The target is a transcriptional regulator from Pseudomonadota, possibly a single domain of it: MHLRTIWFASMQSLAEMLSDENRALLRVIADTKPDSISALAKTTGQKSGELRRTLKKMSNCGVVELQRGRNHLRPVAKAVEFRIVILDSG

The starting binder is a nanobody: DVQLQESGGGLVQAGGSLRLSCAASGSVSSISWMGWWRQAPGKEREFVARIERSGRIYLADSVKGRFTISIDSAENTLALQMNRLKPEDTAVYYCFAVASGLYWGQGTQVTVSS

Co-folded model of the target and the binder:
């Protein structure tokens, strides 16, 4: 079993990273396995610059890996399902 | 799972209009975005348009100003209004949805004669 834990400072930051849009993007990456950010942009209709910024943020928290290719970066989805645990000091 | 069924394709003269529909059934509450791709004979599939649950819309540059995408959430029906059609728009149009995975319809033929 391979577990990966990601910590967020707030519910807002968690919701921004795991928004419906970002989770859908992860599923597209996982299912289509694009060869580059440019290929993903064609698949999703998004601008490459916007995608690069989004994918960089996702990579920093570990949900995406950006693998170096010859002249491009290949996004790889590292997670598509998430369990949210809220710790309450109560 | 999600099931998608397209309708509305056909033959039309250049400059004309068609409206495509895609009815979604099954686990429709899980759908994050729906859209249209097209594939002309001998060519790679091409993104046309998509709409997110939030209402955000993306359109391919080649169809901006001519195509409008919408969804009737009450009937879970995606529509693509295609105006000022050109012969280059001739293709099989596929409805797609992103949910627990990627789901595709069987496609509907659009033929634009000069």
């Amino acid at each position: 079993m391979h577990l990966r834990t990601i910590w967020f400072a707030s519910m807002q930051s968690l919701a921004e990273m795991l928004s419906d849009e970002n989770r859908a993007l992860l599923r597209v990456i996982a299912d289509t396995k694009p060869d580059s950010i440019s290929a993903l942009a064609k698949t999703t209709g998004q601008k490459s610059g916007e995608l690069r910024r989004t994918l960089k943020k996702m990579s920093n928290c570990g949900v995406v890996e950006l693998q170096r290719g010859r002249n491009h970066l290949r996004p790889v989805a590292k997670a598509v399902e998430f369990r949210i645990v809220i710790l309450d000091s109560g | 799972d999600v099931q998608l069924q397209e309708s509305g394709g056909g033959l039309v003269q250049a400059g004309g209009s068609l409206r495509l529909s895609c009815a979604a059934s099954g686990s429709v509450s899980s759908i994050s975005w729906m859209g249209w791709w097209r594939q002309a004979p001998g060519k790679e599939r091409e993104f046309v348009a998509r709409i997110e649950r939030s209402g955000r819309i993306y359109l391919a540059d080649s169809v901006k100003g001519r195509f409008t995408i919408s969804i009737d959430s009450a009937e879970n029906t995606l529509a693509l209004q295609m105006n000022r059609l050109k012969p280059e728009d001739t293709a099989v149009y596929y409805c797609f949805a992103v949910a627990s995975g990627l789901y595709w319809g069987q496609g509907t033929q659009v033929t634009v004669s000069s």

The site covers helical target residues from Asp20 to Thr32 and from Lys42 to Thr44, plus Gly45 and Gln46 in a loop. All structures and binding effects here are computed, not measured. Numbering runs sequentially along each chain, without an antibody scheme. Mutated residues always belong to the nanobody, and the residues they touch belong to the target.

Problem: Leu102 in CDR3 rests against Asp31 and hydrogen-bonds to it through the backbone. What happens on mutating leucine 102 to valine?

Solution: The mutation is predicted to stabilize the complex and becomes the running best. Val102 keeps the Asp31 contacts and adds target Val28, a plausible hydrophobic gain, although nanobody Arg50 stops packing against Thr44.

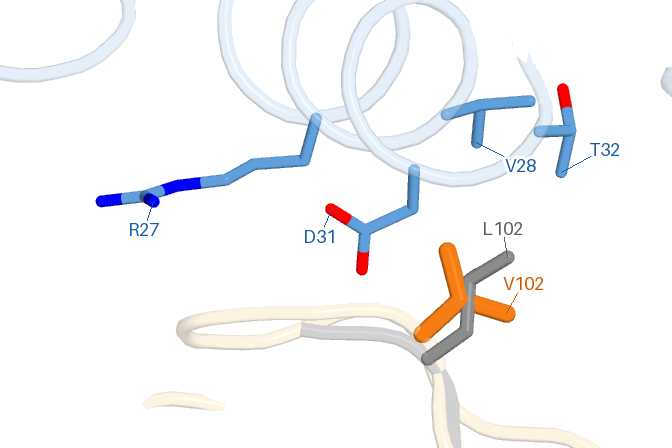
Leucine 102 to valine near target Arg27, Val28, Asp31 and Thr32, with the old side chain gray, the new one orange and target residues blue. The close-ups each come from a single predicted structure, whose polar contacts are dashed; the discussion ignores those that don't recur across predictions.

Problem: Ser32 in CDR1 grazes Asp20 and Ala24, while Tyr58 in CDR2 leans on Gln46. How do serine 32 to leucine and tyrosine 58 to histidine fare together?

Solution: The pair is predicted to stabilize the complex, and both carry forward. Leu32 settles against Asp20, Arg23 and Ala24, while His58 makes no lasting contact. Leucine probably covers helix surface that serine leaves bare, but the two effects are not separated.

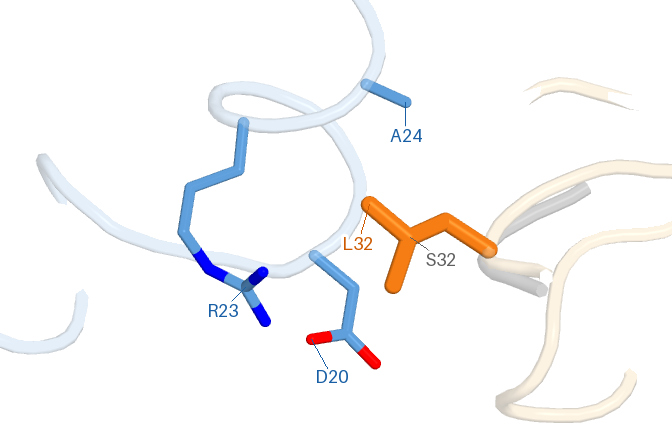
Serine 32 to leucine beside target Asp20, Arg23 and Ala24.

Problem: Glu52 in CDR2 presses against the like-charged Glu21. In CDR3, Gly101 brushes Asp31, and Val102 touches Val28 and Asp31. What follows from glutamate 52 to glycine, glycine 101 to serine and valine 102 to leucine?

Solution: This combination is predicted to stabilize the complex and becomes the running best. Gly52 hardly reaches Glu21, which gains a hydrogen bond from nanobody Trp33. Ser101 hydrogen-bonds to Asp31, and Leu102 keeps Asp31 but gives up Val28. Less repulsion and the new bonds may all contribute.

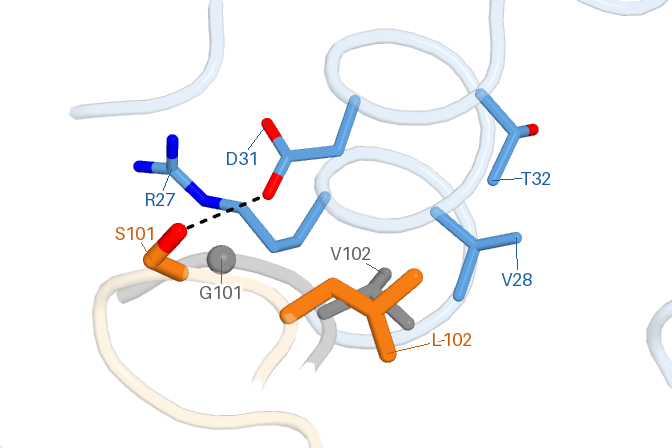
Valine 102 to leucine and glycine 101 to serine near target Arg27, Val28, Asp31 and Thr32.

Problem: In CDR3, the Ser100 backbone bonds to Arg27, while Ser101 and Leu102 hold Asp31. What about serine 100 to valine, serine 101 to glycine and leucine 102 to methionine?

Solution: The trio is predicted to destabilize the complex sharply, leaving the running best unchanged. The backbone bonds survive and Met102 adds target Val28 and Thr32, but Gly101 loses the bond to Asp31. That loss may outweigh the extra packing.

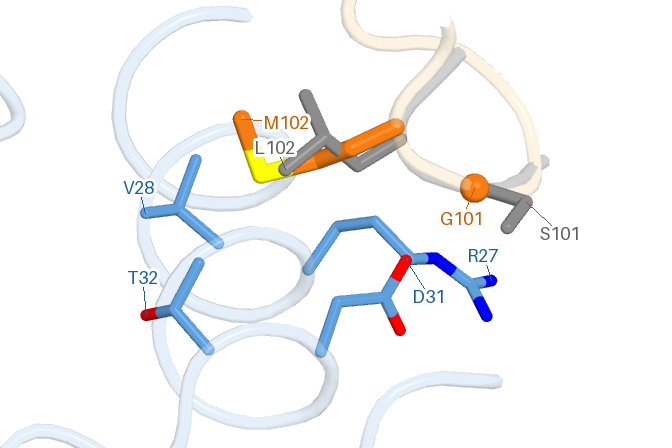
Leucine 102 to methionine and serine 101 to glycine near target Arg27, Val28, Asp31 and Thr32.

Problem: Trp33 in CDR1 bonds to Glu21 and covers Ala24, Leu25, Val28 and Thr44. Val98 in CDR3 sits on Ala24, Arg27 and Val28, and Ser101 bonds to Asp31. What comes of tryptophan 33 to tyrosine, valine 98 to leucine and serine 101 to glycine?

Solution: They are predicted to destabilize the complex greatly and are dropped. No reliable binding arrangement emerges, so the contacts cannot identify a cause.

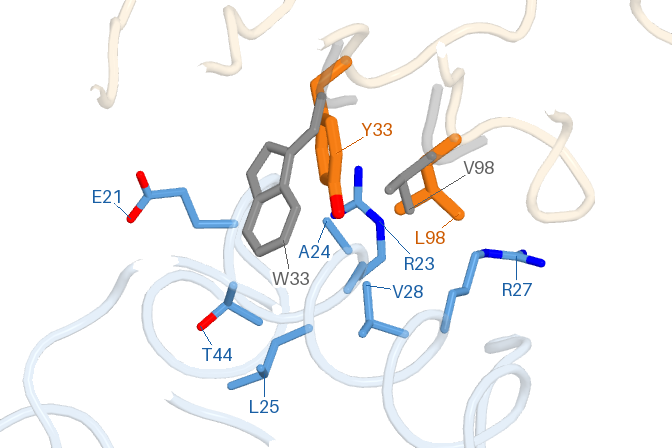
Tryptophan 33 to tyrosine and valine 98 to leucine near target Glu21, Ala24, Leu25, Arg27, Val28 and Thr44.

Problem: In CDR2, Arg50 forms a salt bridge with Glu21 and bonds to the Thr44 backbone. Arg53 pairs with Asp20 near the like-charged Arg23, and His58 skims Gly45. How do arginine 50 to serine, arginine 53 to tyrosine and histidine 58 to asparagine fare?

Solution: The set is predicted to destabilize the complex severely and is discarded. The model cannot place the nanobody confidently, perhaps because neutral side chains cannot replace the salt bridges.

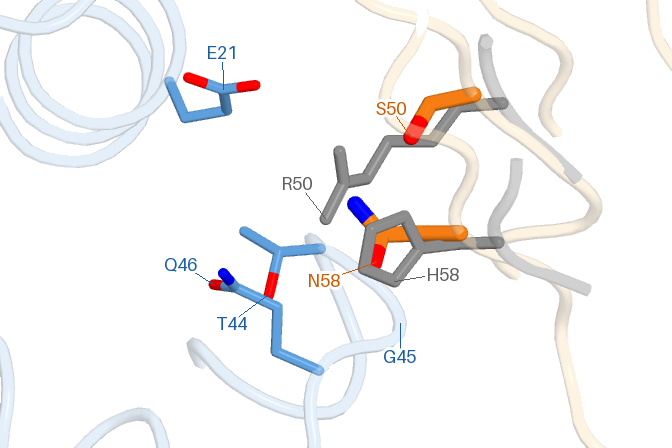
Arginine 50 to serine and histidine 58 to asparagine near target Glu21, Thr44, Gly45 and Gln46.

Problem: Arg56 in CDR2 has no steady partner in the running best. What does arginine 56 to asparagine do?

Solution: Predicted stability is essentially unchanged, so arginine stays. Asn56 hydrogen-bonds to Glu21, but that may add little when nanobody Trp33 and Arg50 already engage this acid.

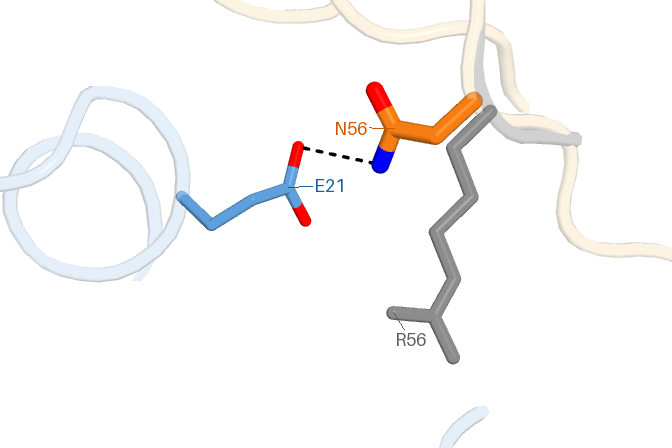
Arginine 56 to asparagine beside target Glu21.

Problem: Val98 lies against Ala24, Arg27 and Val28. What is the effect of valine 98 to leucine alone?

Solution: It is predicted to destabilize the complex strongly, and valine remains. Leu98 loses Arg27. Elsewhere, nanobody Leu32 leaves Asp20 and Arg23, and Trp33 leaves Leu25. The longer side chain seems to pry its neighbors off the helix.

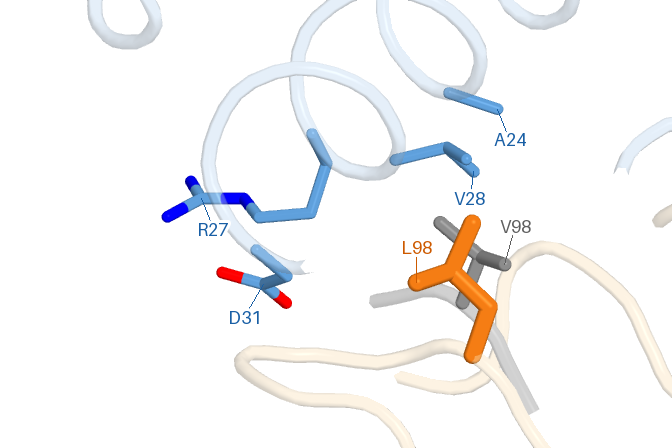
Valine 98 to leucine near target Ala24, Arg27, Val28 and Asp31.

Problem: Leu32 covers Asp20, Arg23 and Ala24, and Leu102 rests on Asp31. What about leucine 32 to phenylalanine with leucine 102 to phenylalanine?

Solution: Together they are predicted to destabilize the complex markedly, and neither is kept. Both rings retain the old partners and Phe102 adds Val28, while nanobody Phe47 slips off Thr43. These small shifts do not explain so large a drop.

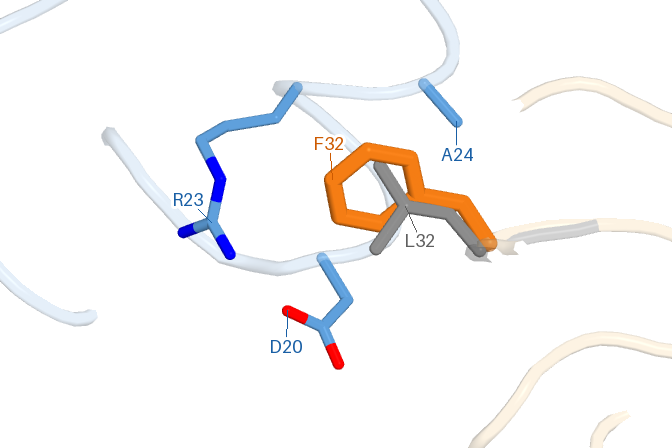
Leucine 32 to phenylalanine beside target Asp20, Arg23 and Ala24.

Problem: Leu32 and Trp33 jointly cover the helix from Asp20 to Val28. What follows from leucine 32 to serine and tryptophan 33 to serine?

Solution: The pair is predicted to destabilize the complex heavily and is set aside. No dependable structure results, probably because serines supply so little hydrophobic surface.

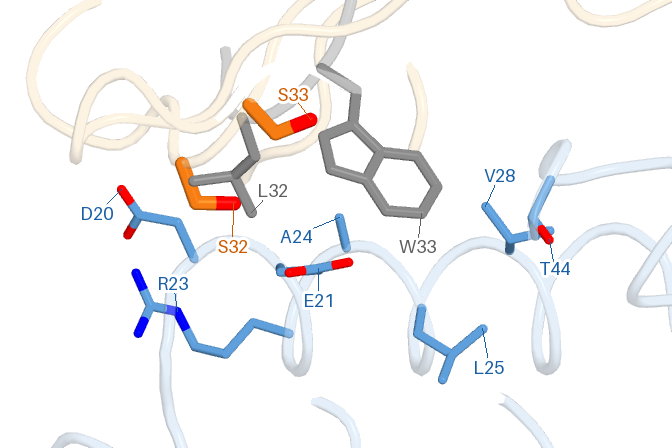
Tryptophan 33 to serine and leucine 32 to serine near target Asp20, Glu21, Arg23, Ala24, Leu25, Val28 and Thr44.

Problem: Leu32 sits on Asp20, Arg23 and Ala24, and Ser101 bonds to Asp31. What about leucine 32 to serine with serine 101 to glycine?

Solution: These reversions are predicted to destabilize the complex substantially, so the running best stands. Ser32 only grazes Asp20 and Ala24, and Gly101 merely brushes Asp31. Nanobody Arg53 moves away from Arg23, but any relief apparently fails to offset the lost packing and bond.

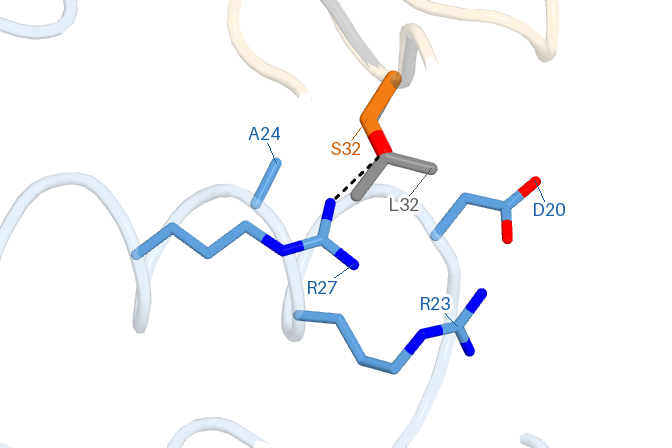
Leucine 32 to serine near target Asp20, Arg23, Ala24 and Arg27.

Problem: Gly52 makes only glancing contact with Glu21. What does glycine 52 to glutamine do?

Solution: It is predicted to destabilize the complex strongly, and glycine stays. Gln52 gains a hydrogen bond to Glu21, so the contacts do not explain the result. A long side chain here may crowd Glu21 even without a charge.

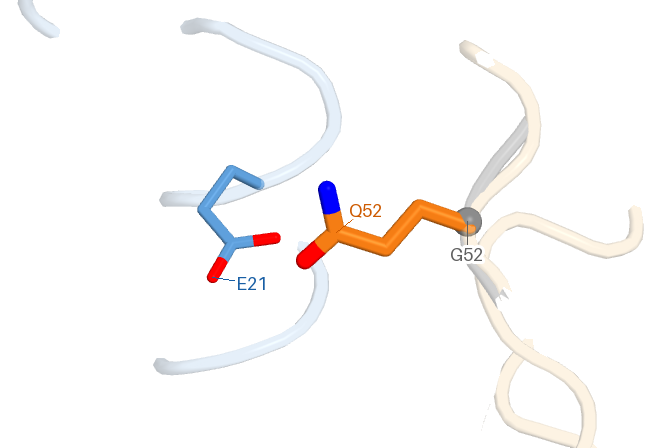
Glycine 52 to glutamine beside target Glu21.

Problem: His58 skims Gly45, and Val98 meets Ala24, Arg27 and Val28. How do histidine 58 to threonine and valine 98 to tryptophan fare?

Solution: They are predicted to destabilize the complex severely and go no further. The nanobody's placement becomes uncertain. Given the result with Leu98, tryptophan's bulk is the likelier cause.

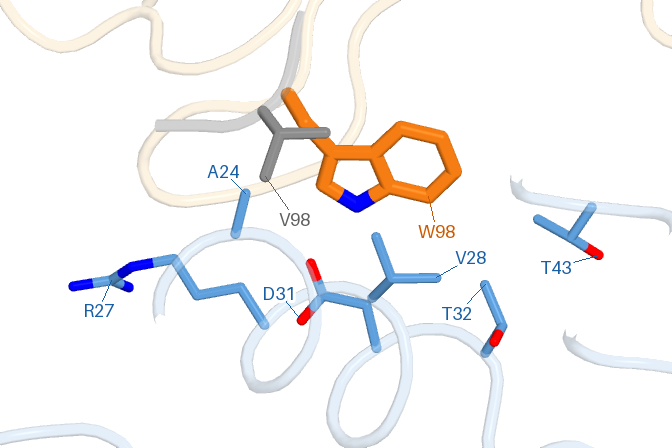
Valine 98 to tryptophan near target Ala24, Arg27, Val28, Asp31, Thr32 and Thr43.

Problem: Leu32 touches the acidic Asp20, the basic Arg23 and the small Ala24. What happens with leucine 32 to lysine?

Solution: The mutation is predicted to destabilize the complex and is not kept. Lys32 preserves the packing, presumably through its hydrocarbon stem, but brings a positive charge near Arg23, while nanobody Arg53 moves away. The new repulsion is a likely cost.

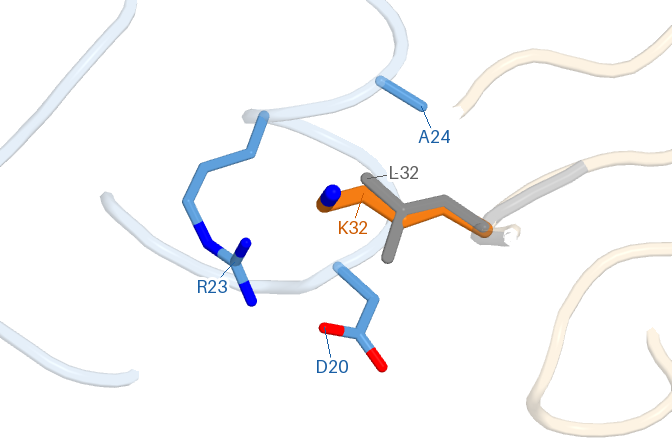
Leucine 32 to lysine beside target Asp20, Arg23 and Ala24.

Problem: The nanobody's own Val28, in CDR1, has no steady target contact, while Leu32 and Trp33 lie on the helix. What comes of valine 28 to threonine, leucine 32 to tyrosine and tryptophan 33 to serine?

Solution: This set is predicted to destabilize the complex greatly and is dropped. No trustworthy arrangement appears. Losing the broad tryptophan ring is a plausible cause, though it is not isolated.

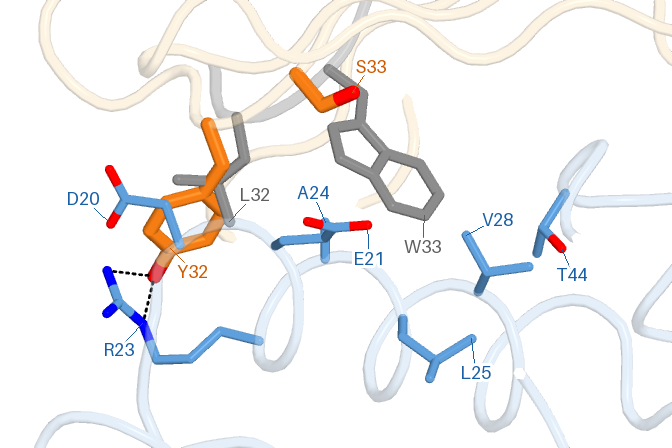
Leucine 32 to tyrosine and tryptophan 33 to serine near target Asp20, Glu21, Arg23, Ala24, Leu25, Val28 and Thr44.

Problem: Leu32 rests on Asp20, Arg23 and Ala24. What about leucine 32 to glutamine?

Solution: Glutamine is predicted to destabilize the complex sharply, so leucine remains. Gln32 packs only against Asp20, and nanobody Arg53 again leaves Arg23. A polar amide probably suits Ala24 and the stem of Arg23 less than the hydrocarbon of leucine or lysine does.

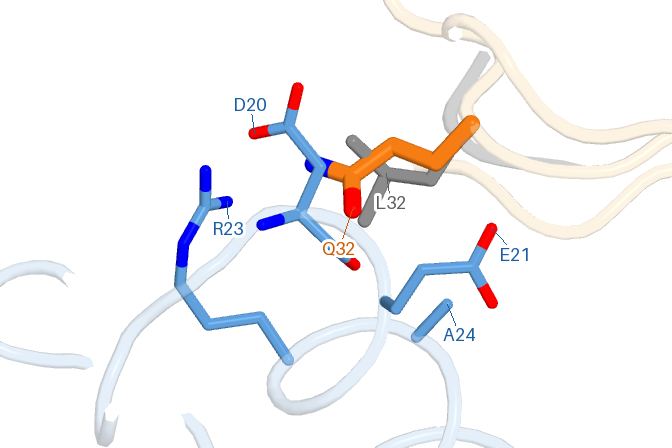
Leucine 32 to glutamine near target Asp20, Glu21, Arg23 and Ala24.

Problem: Val98 contacts Ala24, Arg27 and Val28, and its CDR3 neighbor Ala99 grazes Arg27. What follows from valine 98 to arginine and alanine 99 to serine?

Solution: The pair is predicted to destabilize the complex strongly and is discarded. The model finds no convincing fit. Arginine may be too long, and its charge unwelcome beside Arg27.

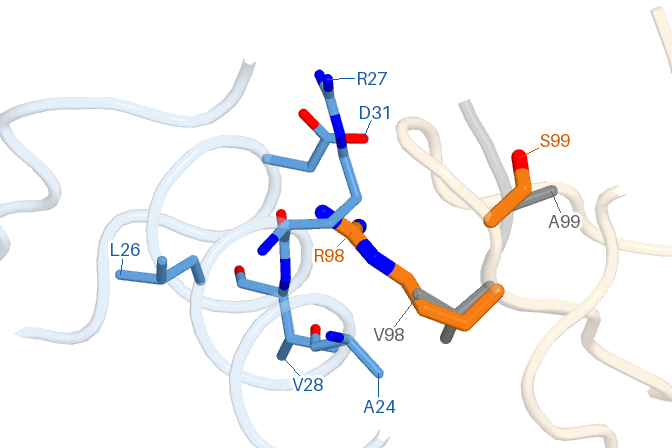
Valine 98 to arginine and alanine 99 to serine, overlaid on the earlier design's pose near target Ala24, Leu26, Arg27, Val28 and Asp31.

Problem: Arg50 and Arg53 pair with Glu21 and Asp20, respectively, and Leu102 holds Asp31. How do arginine 50 to leucine, arginine 53 to asparagine and leucine 102 to tyrosine fare?

Solution: They are predicted to destabilize the complex markedly, and none is kept. The binding geometry is unresolved. Losing the salt bridges may again be responsible, although tyrosine could contribute.

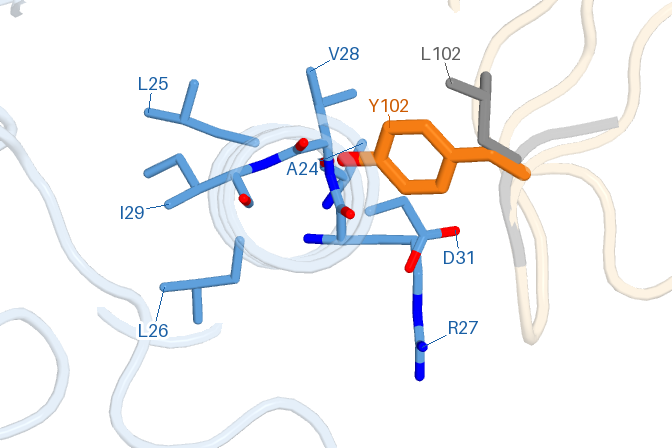
Leucine 102 to tyrosine, overlaid on the earlier design's pose near target Ala24, Leu25, Arg27, Val28 and Asp31.

Problem: Leu32 and Val98 both touch Ala24, and Ser101 bonds to Asp31. What about leucine 32 to threonine, valine 98 to tyrosine and serine 101 to aspartate?

Solution: The trio is predicted to destabilize the complex severely and is set aside. No clear arrangement emerges. Reduced packing at 32, bulk at 98 and an acid facing Asp31 are all possible causes.

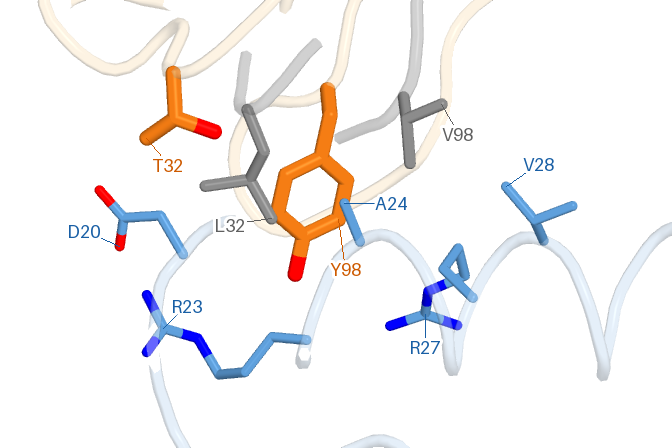
Valine 98 to tyrosine and leucine 32 to threonine near target Asp20, Arg23, Ala24, Arg27 and Val28.

The overall best comes from round three and differs from the start by Leu32, Gly52, His58 and Ser101. It is predicted to form a much more stable complex, with moderate confidence in the modelled interface.

Its sequence is: DVQLQESGGGLVQAGGSLRLSCAASGSVSSILWMGWWRQAPGKEREFVARIGRSGRIHLADSVKGRFTISIDSAENTLALQMNRLKPEDTAVYYCFAVASSLYWGQGTQVTVSS

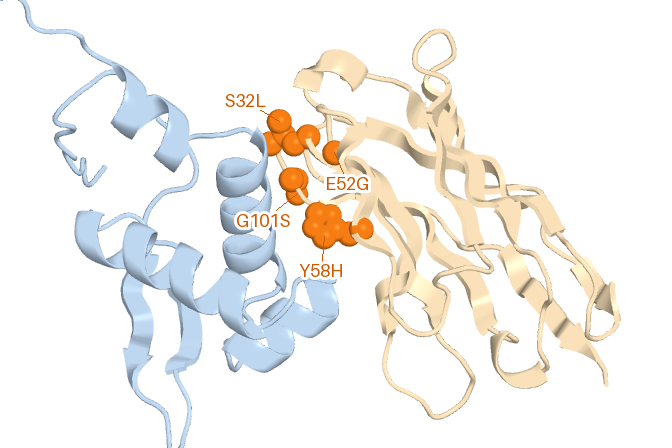
The whole final complex, with the target pale blue, the nanobody pale orange and side chains that differ from the start as orange spheres.

The predictions favor a close hydrophobic fit around target Ala24, Leu25 and Val28: leucine at nanobody position 32, a broad tryptophan at 33 and a compact valine at 98. Framework Trp37 and Phe47 extend the interface over target Thr43 to Gly45.

The target's acids appear to want complementary partners, with nanobody Arg50 for Glu21, Arg53 for Asp20 and the Ser101 hydroxyl for Asp31. The backbone at 100 and 102 adds bonds to Arg27 and Asp31, and either leucine or valine serves at 102. The roles of Trp33, the two arginines and Ser101 rest on contacts and combined mutations only.

The predictions disfavor larger side chains at 98, polar or positively charged ones at 32, and long ones in place of Gly52. An extra hydrogen bond to target Glu21 does not by itself make a better design.